# Side-chain requirements for a minibinder against an actinomycete response regulator

A site built from both strands and helices poses two chemical problems for a binder. Strand backbones offer hydrogen bonds that are largely indifferent to sequence, whereas helices present a mixture of charged, polar and hydrophobic groups that side chains must match in shape and character. The target here, a DNA-binding response regulator from Actinomycetes, presented both problems to a 72-residue minibinder.

The target sequence, possibly a single domain of the protein, was: MEREPDIKVVASTGVGAGSELIRTVLEYSPDVAVIDVDMHERESLLAATTIQEHLPECRTLLTARFARLATVRQSLASGLGGLVLKNSHPTQLGNAIRSVHEGRRVFDTELTLAAWGNTGCPLTEREMEILQLAAAGDDVKEIAVKLSLSPGTVRNYLATTVGKMNARNRLDAVRIASSSGWI

The starting binder sequence was: MRPIYVIFIEFIPGDLSEAEIEAYIRERYGLEDLRLRRKRPGELLFEAREANVRVFRAENGSLVALVFRKYR

Modelled complex:
């Protein structure tokens, strides 16, 4: 970004989701917010949609180490500005910033088509919820409380999920679902 | 010609102590000479040759770090 005279970085921030993020963004009146989704994807996507809803003049652009189909799908459904991979050529980030500032969306065409055409997920919405919570580190009891289910019911969902995915175990099911863009 | 103003946002661990946040910021943002300049209620101000850093807690208790790079 330092070699891009038409782009000025006004701040780099590490932040929790919520009202303080909006206040921080308002304070600097940025044209584009670039949001890293690698460590806290759900919070990052929420932050992007919150900015878009409350600060429509500020465009949002996501960055990631690799493009997960779930991330692309959610970004498209929410109308976000785009996604750029961190391992792409450095000029691609600058070009993406310029494009979203001009009102264009920046997503890889092949990933966009895959995100819209992927109907091969074998999991129900409930199974995905349970697997997402397990991937976040919740144990069976924690999942049961969060979803208002019995622990036995949660164990049954997990066993069904592992079986449906032809996975060896729960960790393998999480890996497969993540790599397939379902979670 | 007005440049495009950009903010970079990432989420950071929320449970860091004062000393841990200083070390995290030093390492994550490459500010090896980072030091605490001022402490105010609910706010830490750090300084380095290349940047100033403001740290506070958001309403939900999450840490917020603002890194302001210095030019030249």
């Amino acid at each position: 970004m330092e070699r891009e005279p038409d782009i000025k970085v006004v701040a780099s921030t590490g932040v929790g989701a919520g009202s303080e993020l909006i206040r921080t963004v308002l304070e600097y009146s940025p044209d584009v917010a670039v949001i890293d989704v690698d460590m806290h994807e759900r919070e990052s996507l929420l932050a992007a949609t919150t900015i878009q809803e409350h600060l429509p003049e500020c465009r949002t652009l996501l960055t990631a180490r690799f493009a997960r189909l779930a991330t692309v799908r959610q970004s498209l459904a929410s109308g976000l500005g785009g996604l750029v991979l961190k391992n792409s050529h450095p000029t691609q980030l600058g070009n993406a910033i310029r494009s979203v500032h001009e009102g264009r969306r920046v997503f890889d065409t092949e990933l966009t088509l895959a995100a819209w055409g992927n109907t091969g997920c074998p999991l129900t919405e409930r199974e995905m919820e349970i697997l997402q919570l397990a991937a976040a580190g919740d144990d069976v009891k924690e999942i049961a409380v969060k979803l208002s289910l019995s622990p036995g019911t949660v164990r049954n969902y997990l066993a069904t999920t592992v079986g449906k995915m032809n996975a060896r175990n729960r960790l393998d099911a999480v890996r497969i679902a993540s790599s397939s863009g379902w979670i | 010609m007005r440049p495009i103003y950009v903010i970079f946002i990432e989420f950071i661990p929320g449970d860091l102590s004062e000393a841990e946040i200083e070390a995290y910021i030093r390492e994550r943002y490459g500010l090896e000479d980072l030091r605490l300049r001022r402490k105010r209620p609910g706010e830490l101000l750090f300084e380095a040759r290349e940047a100033n850093v403001r740290v506070f807690r958001a309403e939900n208790g999450s840490l917020v770090a603002l890194v302001f790079r210095k030019y030249r």

All structures and outcomes described here were computed, and none was measured in an experiment.

In the starting model, the binder's first strand formed backbone hydrogen bonds with two target segments, D6 to V15 and D31 to D36. Its fifth strand ran alongside target S12 to G16 and also reached Y28. Each candidate was made from the best design so far, called the template, and was compared with it. Edits always refer to binder residues.

## The amino-terminal loop and the contacting strands

The first candidate carried R2P, written here as R2->P, in the binder's opening loop, where the arginine had formed a salt bridge with target D31. Computed binding stayed about level, and the template was kept. Proline made no lasting contact with the target, which suggests that the ion pair had contributed little, as is common for charges near a flexible chain end.

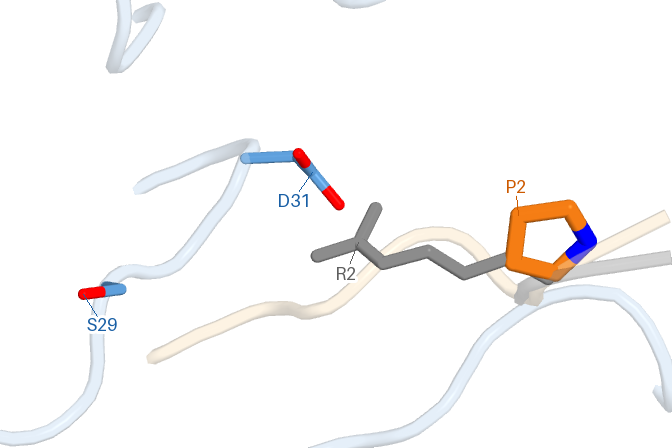
Binder edit R2->P is shown near target S29 and D31, with the old side chain in gray, the new one in orange and target residues in blue. Here and below, any dashes link polar atoms that lie close in one sampled model; the text counts only contacts that most of the models share.

The edit F56->L replaced a phenylalanine on the fourth strand that only grazed E20, on a target helix. The modelled interaction became much stronger, and this candidate became the template. Leucine rested against E20, while binder I9 lost its contact with target T13. A glutamate has nonpolar methylene groups below its charged tip, and a branched aliphatic side chain may have fitted these better than a rigid ring did.

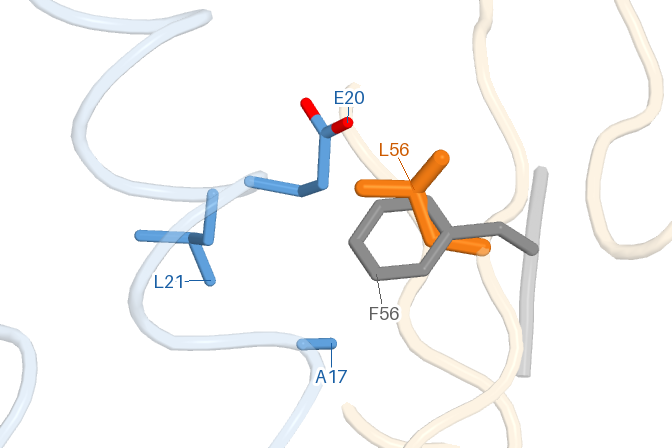
Binder edit F56->L is shown with target A17, E20 and L21, the old binder superimposed on the new pose.

The next candidate combined F11->I on the first strand with L66->W on the fifth. Binder F11 had lain against target M39, H40, E43 and S44, and binder L66 against target L21 and T24. The pair ranked far worse and was discarded. Isoleucine kept M39 and H40 and reached target V15, but lost E43 and S44, while tryptophan retained the leucine's partners. Reduced coverage at position 11 or crowding by the large indole could have been responsible, and the two effects were not separated.

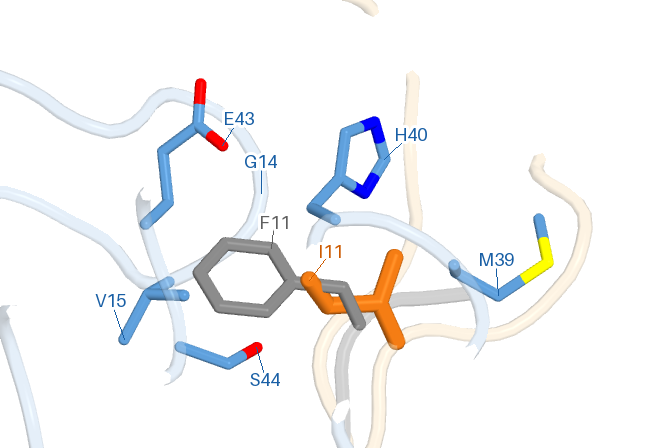
Binder edit F11->I is shown among target V15, M39, H40, E43 and S44.

L56->F was then paired with F68->Y, changing the residues that met target E20 and Y28, respectively. Computed binding fell sharply, so neither edit was retained. Both new rings touched the same partners as before, leaving no clear explanation in the contacts. The earlier comparison at position 56 made the return of phenylalanine a plausible cause, but the effect of the added hydroxyl at position 68 remained unknown.

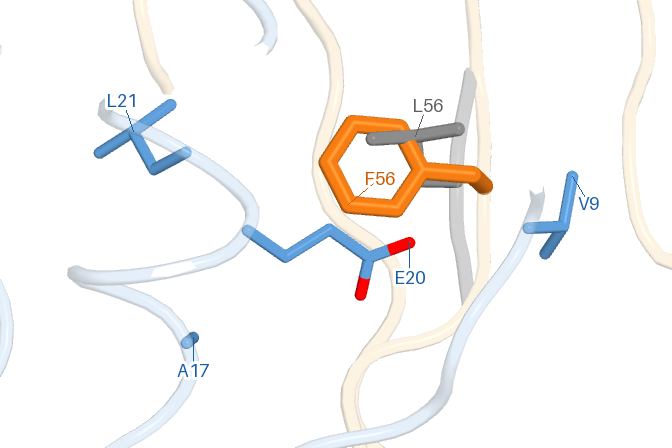
Binder edit L56->F is shown beside target A17, E20 and L21.

## The fourth and fifth strands and their connecting loop

E59->S altered a binder loop residue that had no persistent partner on the target. The edit was predicted to weaken binding greatly and was dropped. Serine had no such partner either, so direct contacts did not account for the loss. The glutamate may have influenced the shape of the loop or acted through longer-range electrostatics.

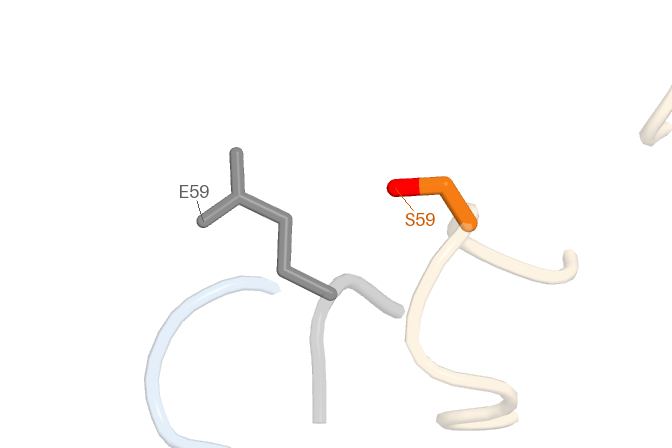
Binder edit E59->S is shown with the old binder superimposed on the new pose and no target residue near enough to draw.

With L56->A, the side chain resting on target E20 was cut back to a methyl group. This candidate ranked far below the template, which kept its leucine. Alanine no longer held the target, and new contacts from binder I4 to target I7 and from binder I7 to target T13 did not compensate. Leucine's advantage therefore probably involved reaching the helix, beyond simply being smaller than phenylalanine.

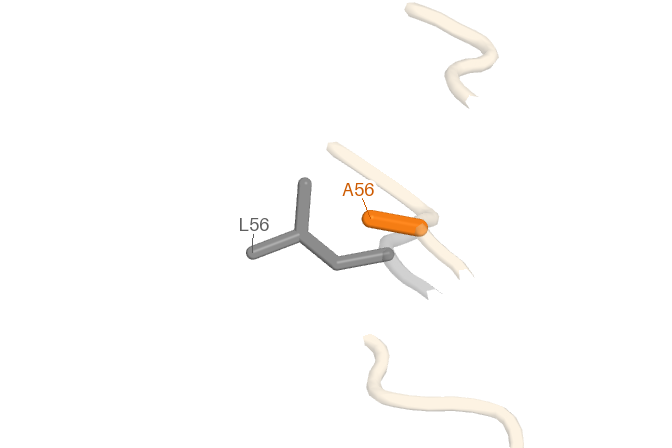
Binder edit L56->A is shown with the old binder overlaid on the new pose and no target residue within drawing distance.

Two fifth-strand edits, V64->I and L66->I, came together. The valine had only brushed target L21, while the leucine had contacted L21 and T24. The modelled interaction was essentially unchanged, and the template stood. Binder I64 met target V15 and L21, binder I66 met target T13 and Y28, and binder R54 gained a hydrogen bond to Y28. The candidate seemed to exchange one set of contacts for another of similar worth.

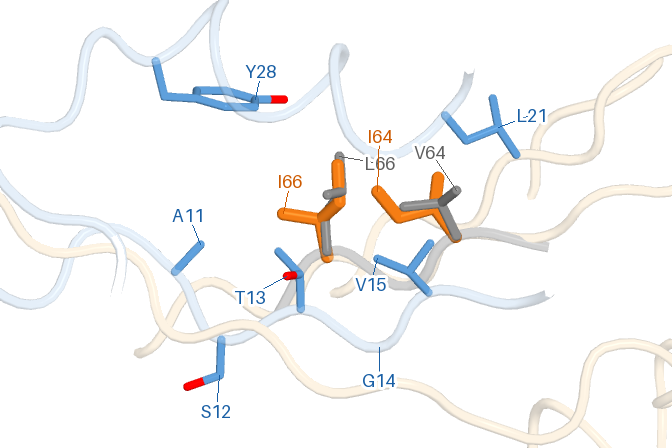
Binder edits V64->I and L66->I are shown with target T13, V15, L21 and Y28, the old binder superimposed on the new pose.

## The two ends of the first strand

Another candidate joined I4->D to L56->F. Binder I4 had nestled among target D31, I97, R98 and H101, and binder L56 had lain against target E20. The combination was predicted to destabilize the complex severely and was rejected. Its placement on the target was too uncertain for new contacts to be assigned. A carboxylate would plausibly be unwelcome beside hydrophobic I97 and acidic D31, but phenylalanine at position 56 was already disfavored, so the aspartate's share could not be established.

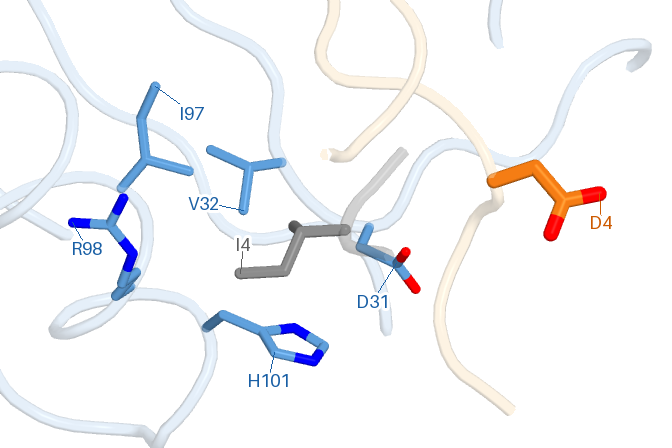
Binder edit I4->D is shown near target D31, I97, R98 and H101, with the variant placed on the earlier design's pose.

R2->N and F11->V changed an arginine that by now only skimmed target D31 and the ring that covered target M39, H40, E43 and S44. The candidate ranked about level with the template and was not adopted. Asparagine found no regular partner, and valine touched target V15 and H40. The binder also shifted, bringing its R54 into a salt bridge with target E27 and its F68 against target P30. These gains may have offset the smaller side chain, and an aromatic residue at position 11 was evidently not indispensable.

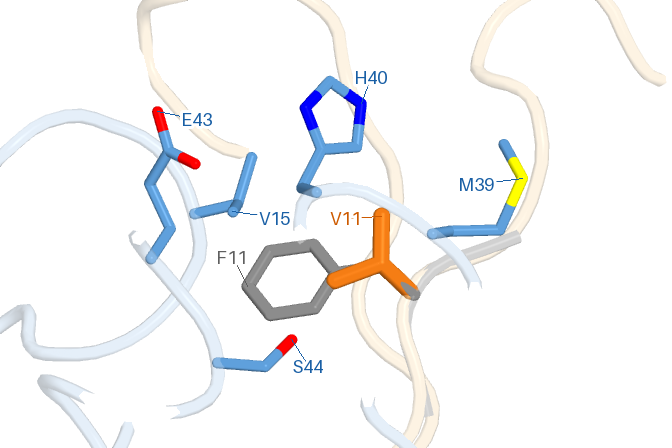
Binder edit F11->V is shown with target V15, M39, H40, E43 and S44.

## The surface around target H40 and the paired strand

N60->S and S62->T lay where the binder's loop entered its fifth strand. The asparagine had made glancing contact with target H40 and E43, and the serine had rested on H40. Computed binding went up, and both edits were carried forward in a new template. Binder S60 only brushed E43, and T62 lightly touched H40 and E43, but the binder as a whole moved. Its V6 met target V34, its N52 met target Y28 and its R54 formed a salt bridge with target E27, while its F8 left target L93. The benefit may have come from this repositioning, and neither edit could be credited alone.

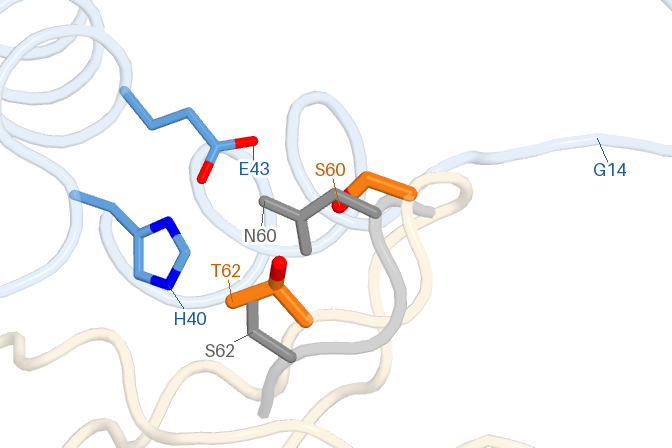
Binder edits N60->S and S62->T are shown near target G14, H40 and E43.

I9->G removed a first-strand side chain that lay against target L21 and I35, at a position whose backbone hydrogen-bonded to target V34 and D36. The modelled interaction became much weaker, and isoleucine was retained. Glycine preserved the hydrogen bonds but lost the hydrophobic packing, and the recently gained contacts of binder V6 and N52 also disappeared. Backbone pairing alone thus appeared insufficient, and the flexibility of glycine may have loosened the strand further.

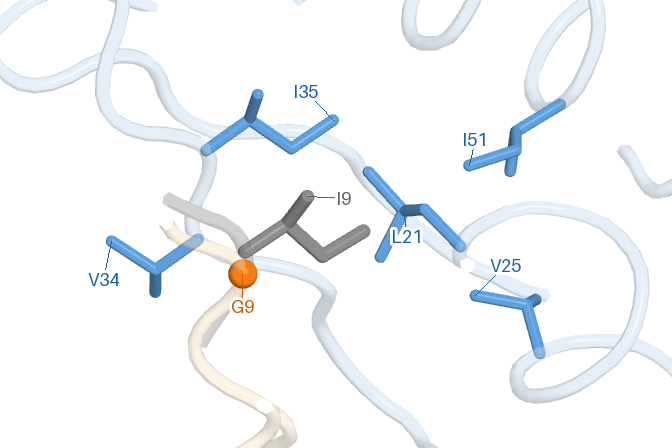
Binder edit I9->G is shown among target L21, V25, V34, I35 and I51.

## The faces of the target helices

R54->Y was introduced with Y71->E. Binder R54 had leaned on target T24 and paired with E27, while binder Y71 had contacted target G94 and I97 and hydrogen-bonded to the G94 backbone. Computed binding dropped steeply, and the template was unchanged. The new tyrosine at position 54 touched T24 and hydrogen-bonded to target Y28, which it also lay against, but could not form the salt bridge. Glutamate at position 71 made no consistent contact. Loss of the ion pair, of the aromatic contact with I97, or of both could explain the result.

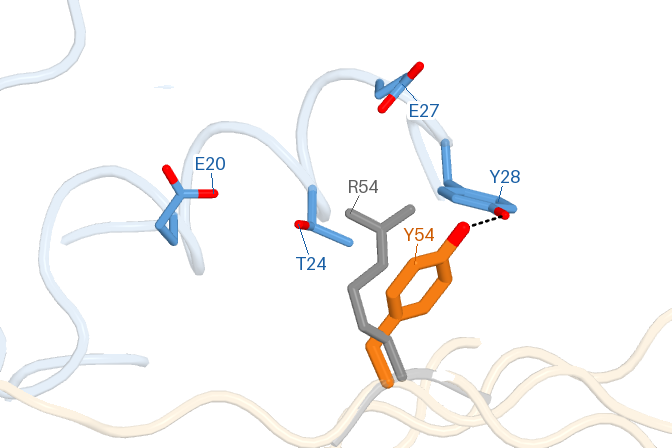
Binder edit R54->Y is shown facing target E20, T24, E27 and Y28.

N52->K and L66->F replaced residues that touched target Y28 and T24, respectively. Predicted binding hardly moved, and the edits were set aside. Lysine kept Y28, and phenylalanine reached target L21 as well as T24, although binder R54 lost its packing against T24. Gains and losses apparently balanced, and position 66 could accommodate a phenyl ring in this setting.

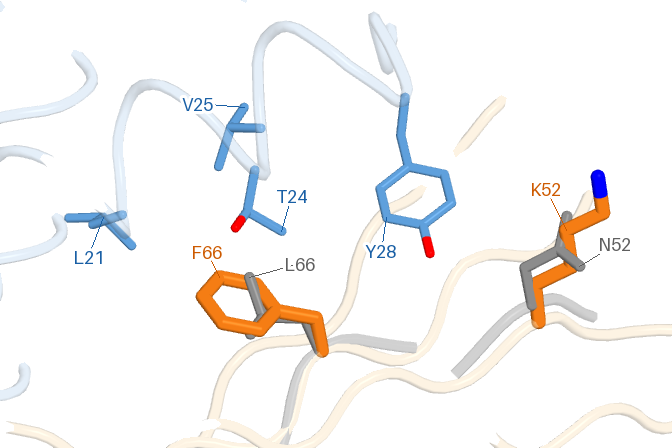
Binder edits N52->K and L66->F are shown with target L21, T24, V25 and Y28.

A65->V enlarged a fifth-strand residue that had no sustained target contact in the template. The candidate ranked much the same, so alanine stayed. Valine was equally uninvolved, and its extra methyl groups presumably found no target surface to cover.

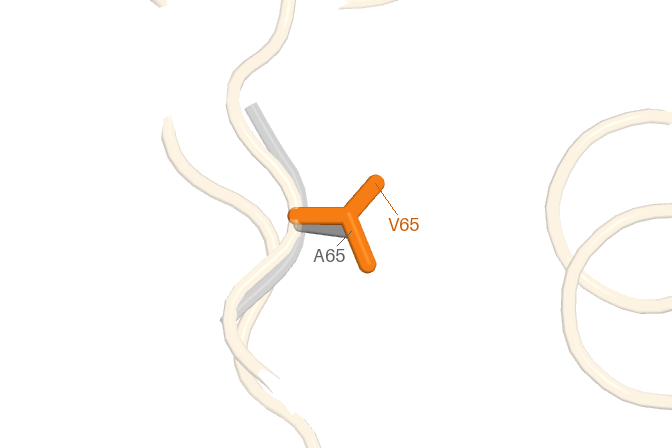
Binder edit A65->V is shown without target residues, none being close enough to draw.

L56->H placed an imidazole where leucine had met target E20. The edit was predicted to destabilize the complex substantially and was not kept. Histidine made only marginal contact with E20, and binder N52 lost its contact with target Y28. Although histidine can interact with a carboxylate, the result agreed with those for phenylalanine and alanine in suggesting a preference for an aliphatic side chain of sufficient reach.

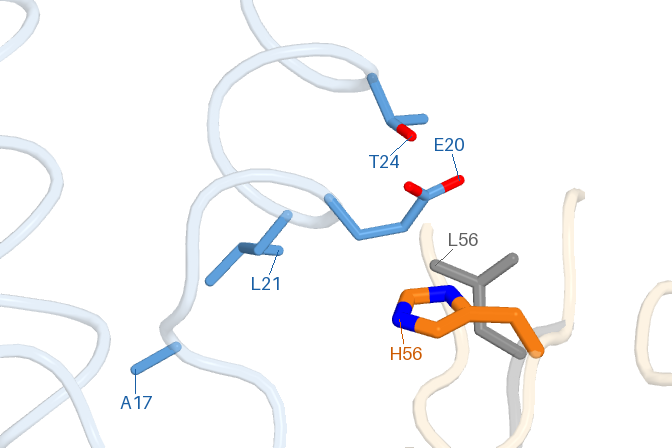
Binder edit L56->H is shown beside target A17, E20, L21 and T24.

N52->K was also examined alone, replacing the fourth-strand asparagine that lay against target Y28. The modelled interaction was about as strong as before, and the template remained. Lysine maintained the same contact, and its positive charge appeared to add nothing useful.

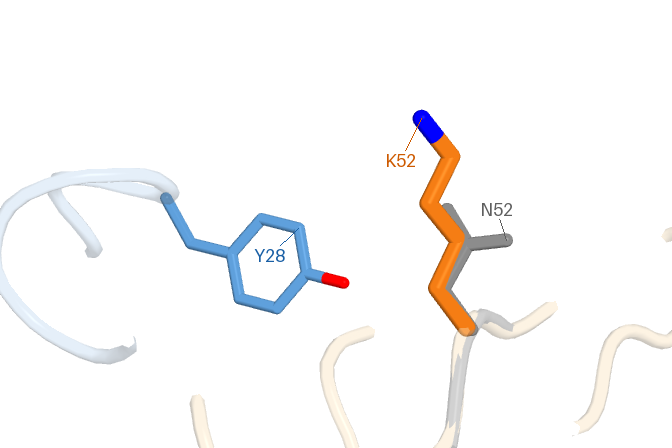
Binder edit N52->K is shown next to target Y28.

## The interface as a whole

The best design carried F56->L, N60->S and S62->T. It ranked far better than the starting binder, and its interface was predicted with confidence.

Its sequence was: MRPIYVIFIEFIPGDLSEAEIEAYIRERYGLEDLRLRRKRPGELLFEAREANVRVLRAESGTLVALVFRKYR

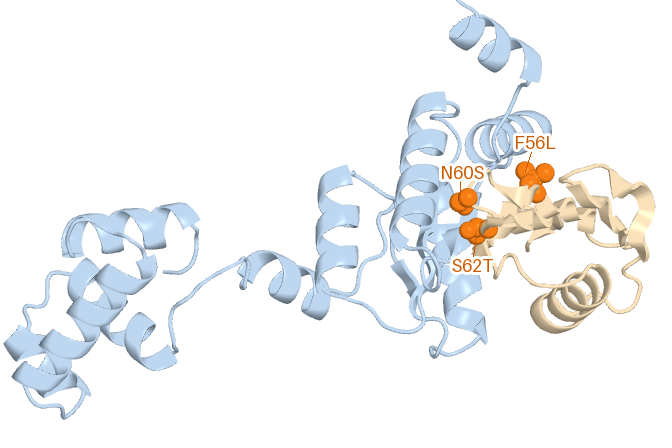
The whole final complex is shown with the target in pale blue, the binder in pale orange and the side chains that differ from the start as orange spheres.

The predictions favored a binder whose first strand paired with target D31 to D36 through the backbones of Y5, I7 and I9, supported by hydrophobic side chains. The clearest preferences were for aliphatic packing by binder I9 against target L21 and I35, and for leucine at position 56 against target E20. Glutamate was favored over serine at binder position 59, and S60 with T62 over the original pair, although local contacts explained neither preference well.

Around this core, the best model placed binder I4 and Y71 against target I97 and the positive charge of binder R54 beside target E27. These residues appeared worth preserving, although each was changed only alongside another edit. Binder positions 2, 52, 64 and 65 tolerated the replacements tried, as did position 11 with valine and position 66 with isoleucine or phenylalanine, several of them only in paired edits. The predictions argued against glycine at position 9 and against alanine, histidine or phenylalanine at position 56. More tentatively, they discouraged acidic residues at positions 4 and 71, and the combination of isoleucine at position 11 with tryptophan at position 66.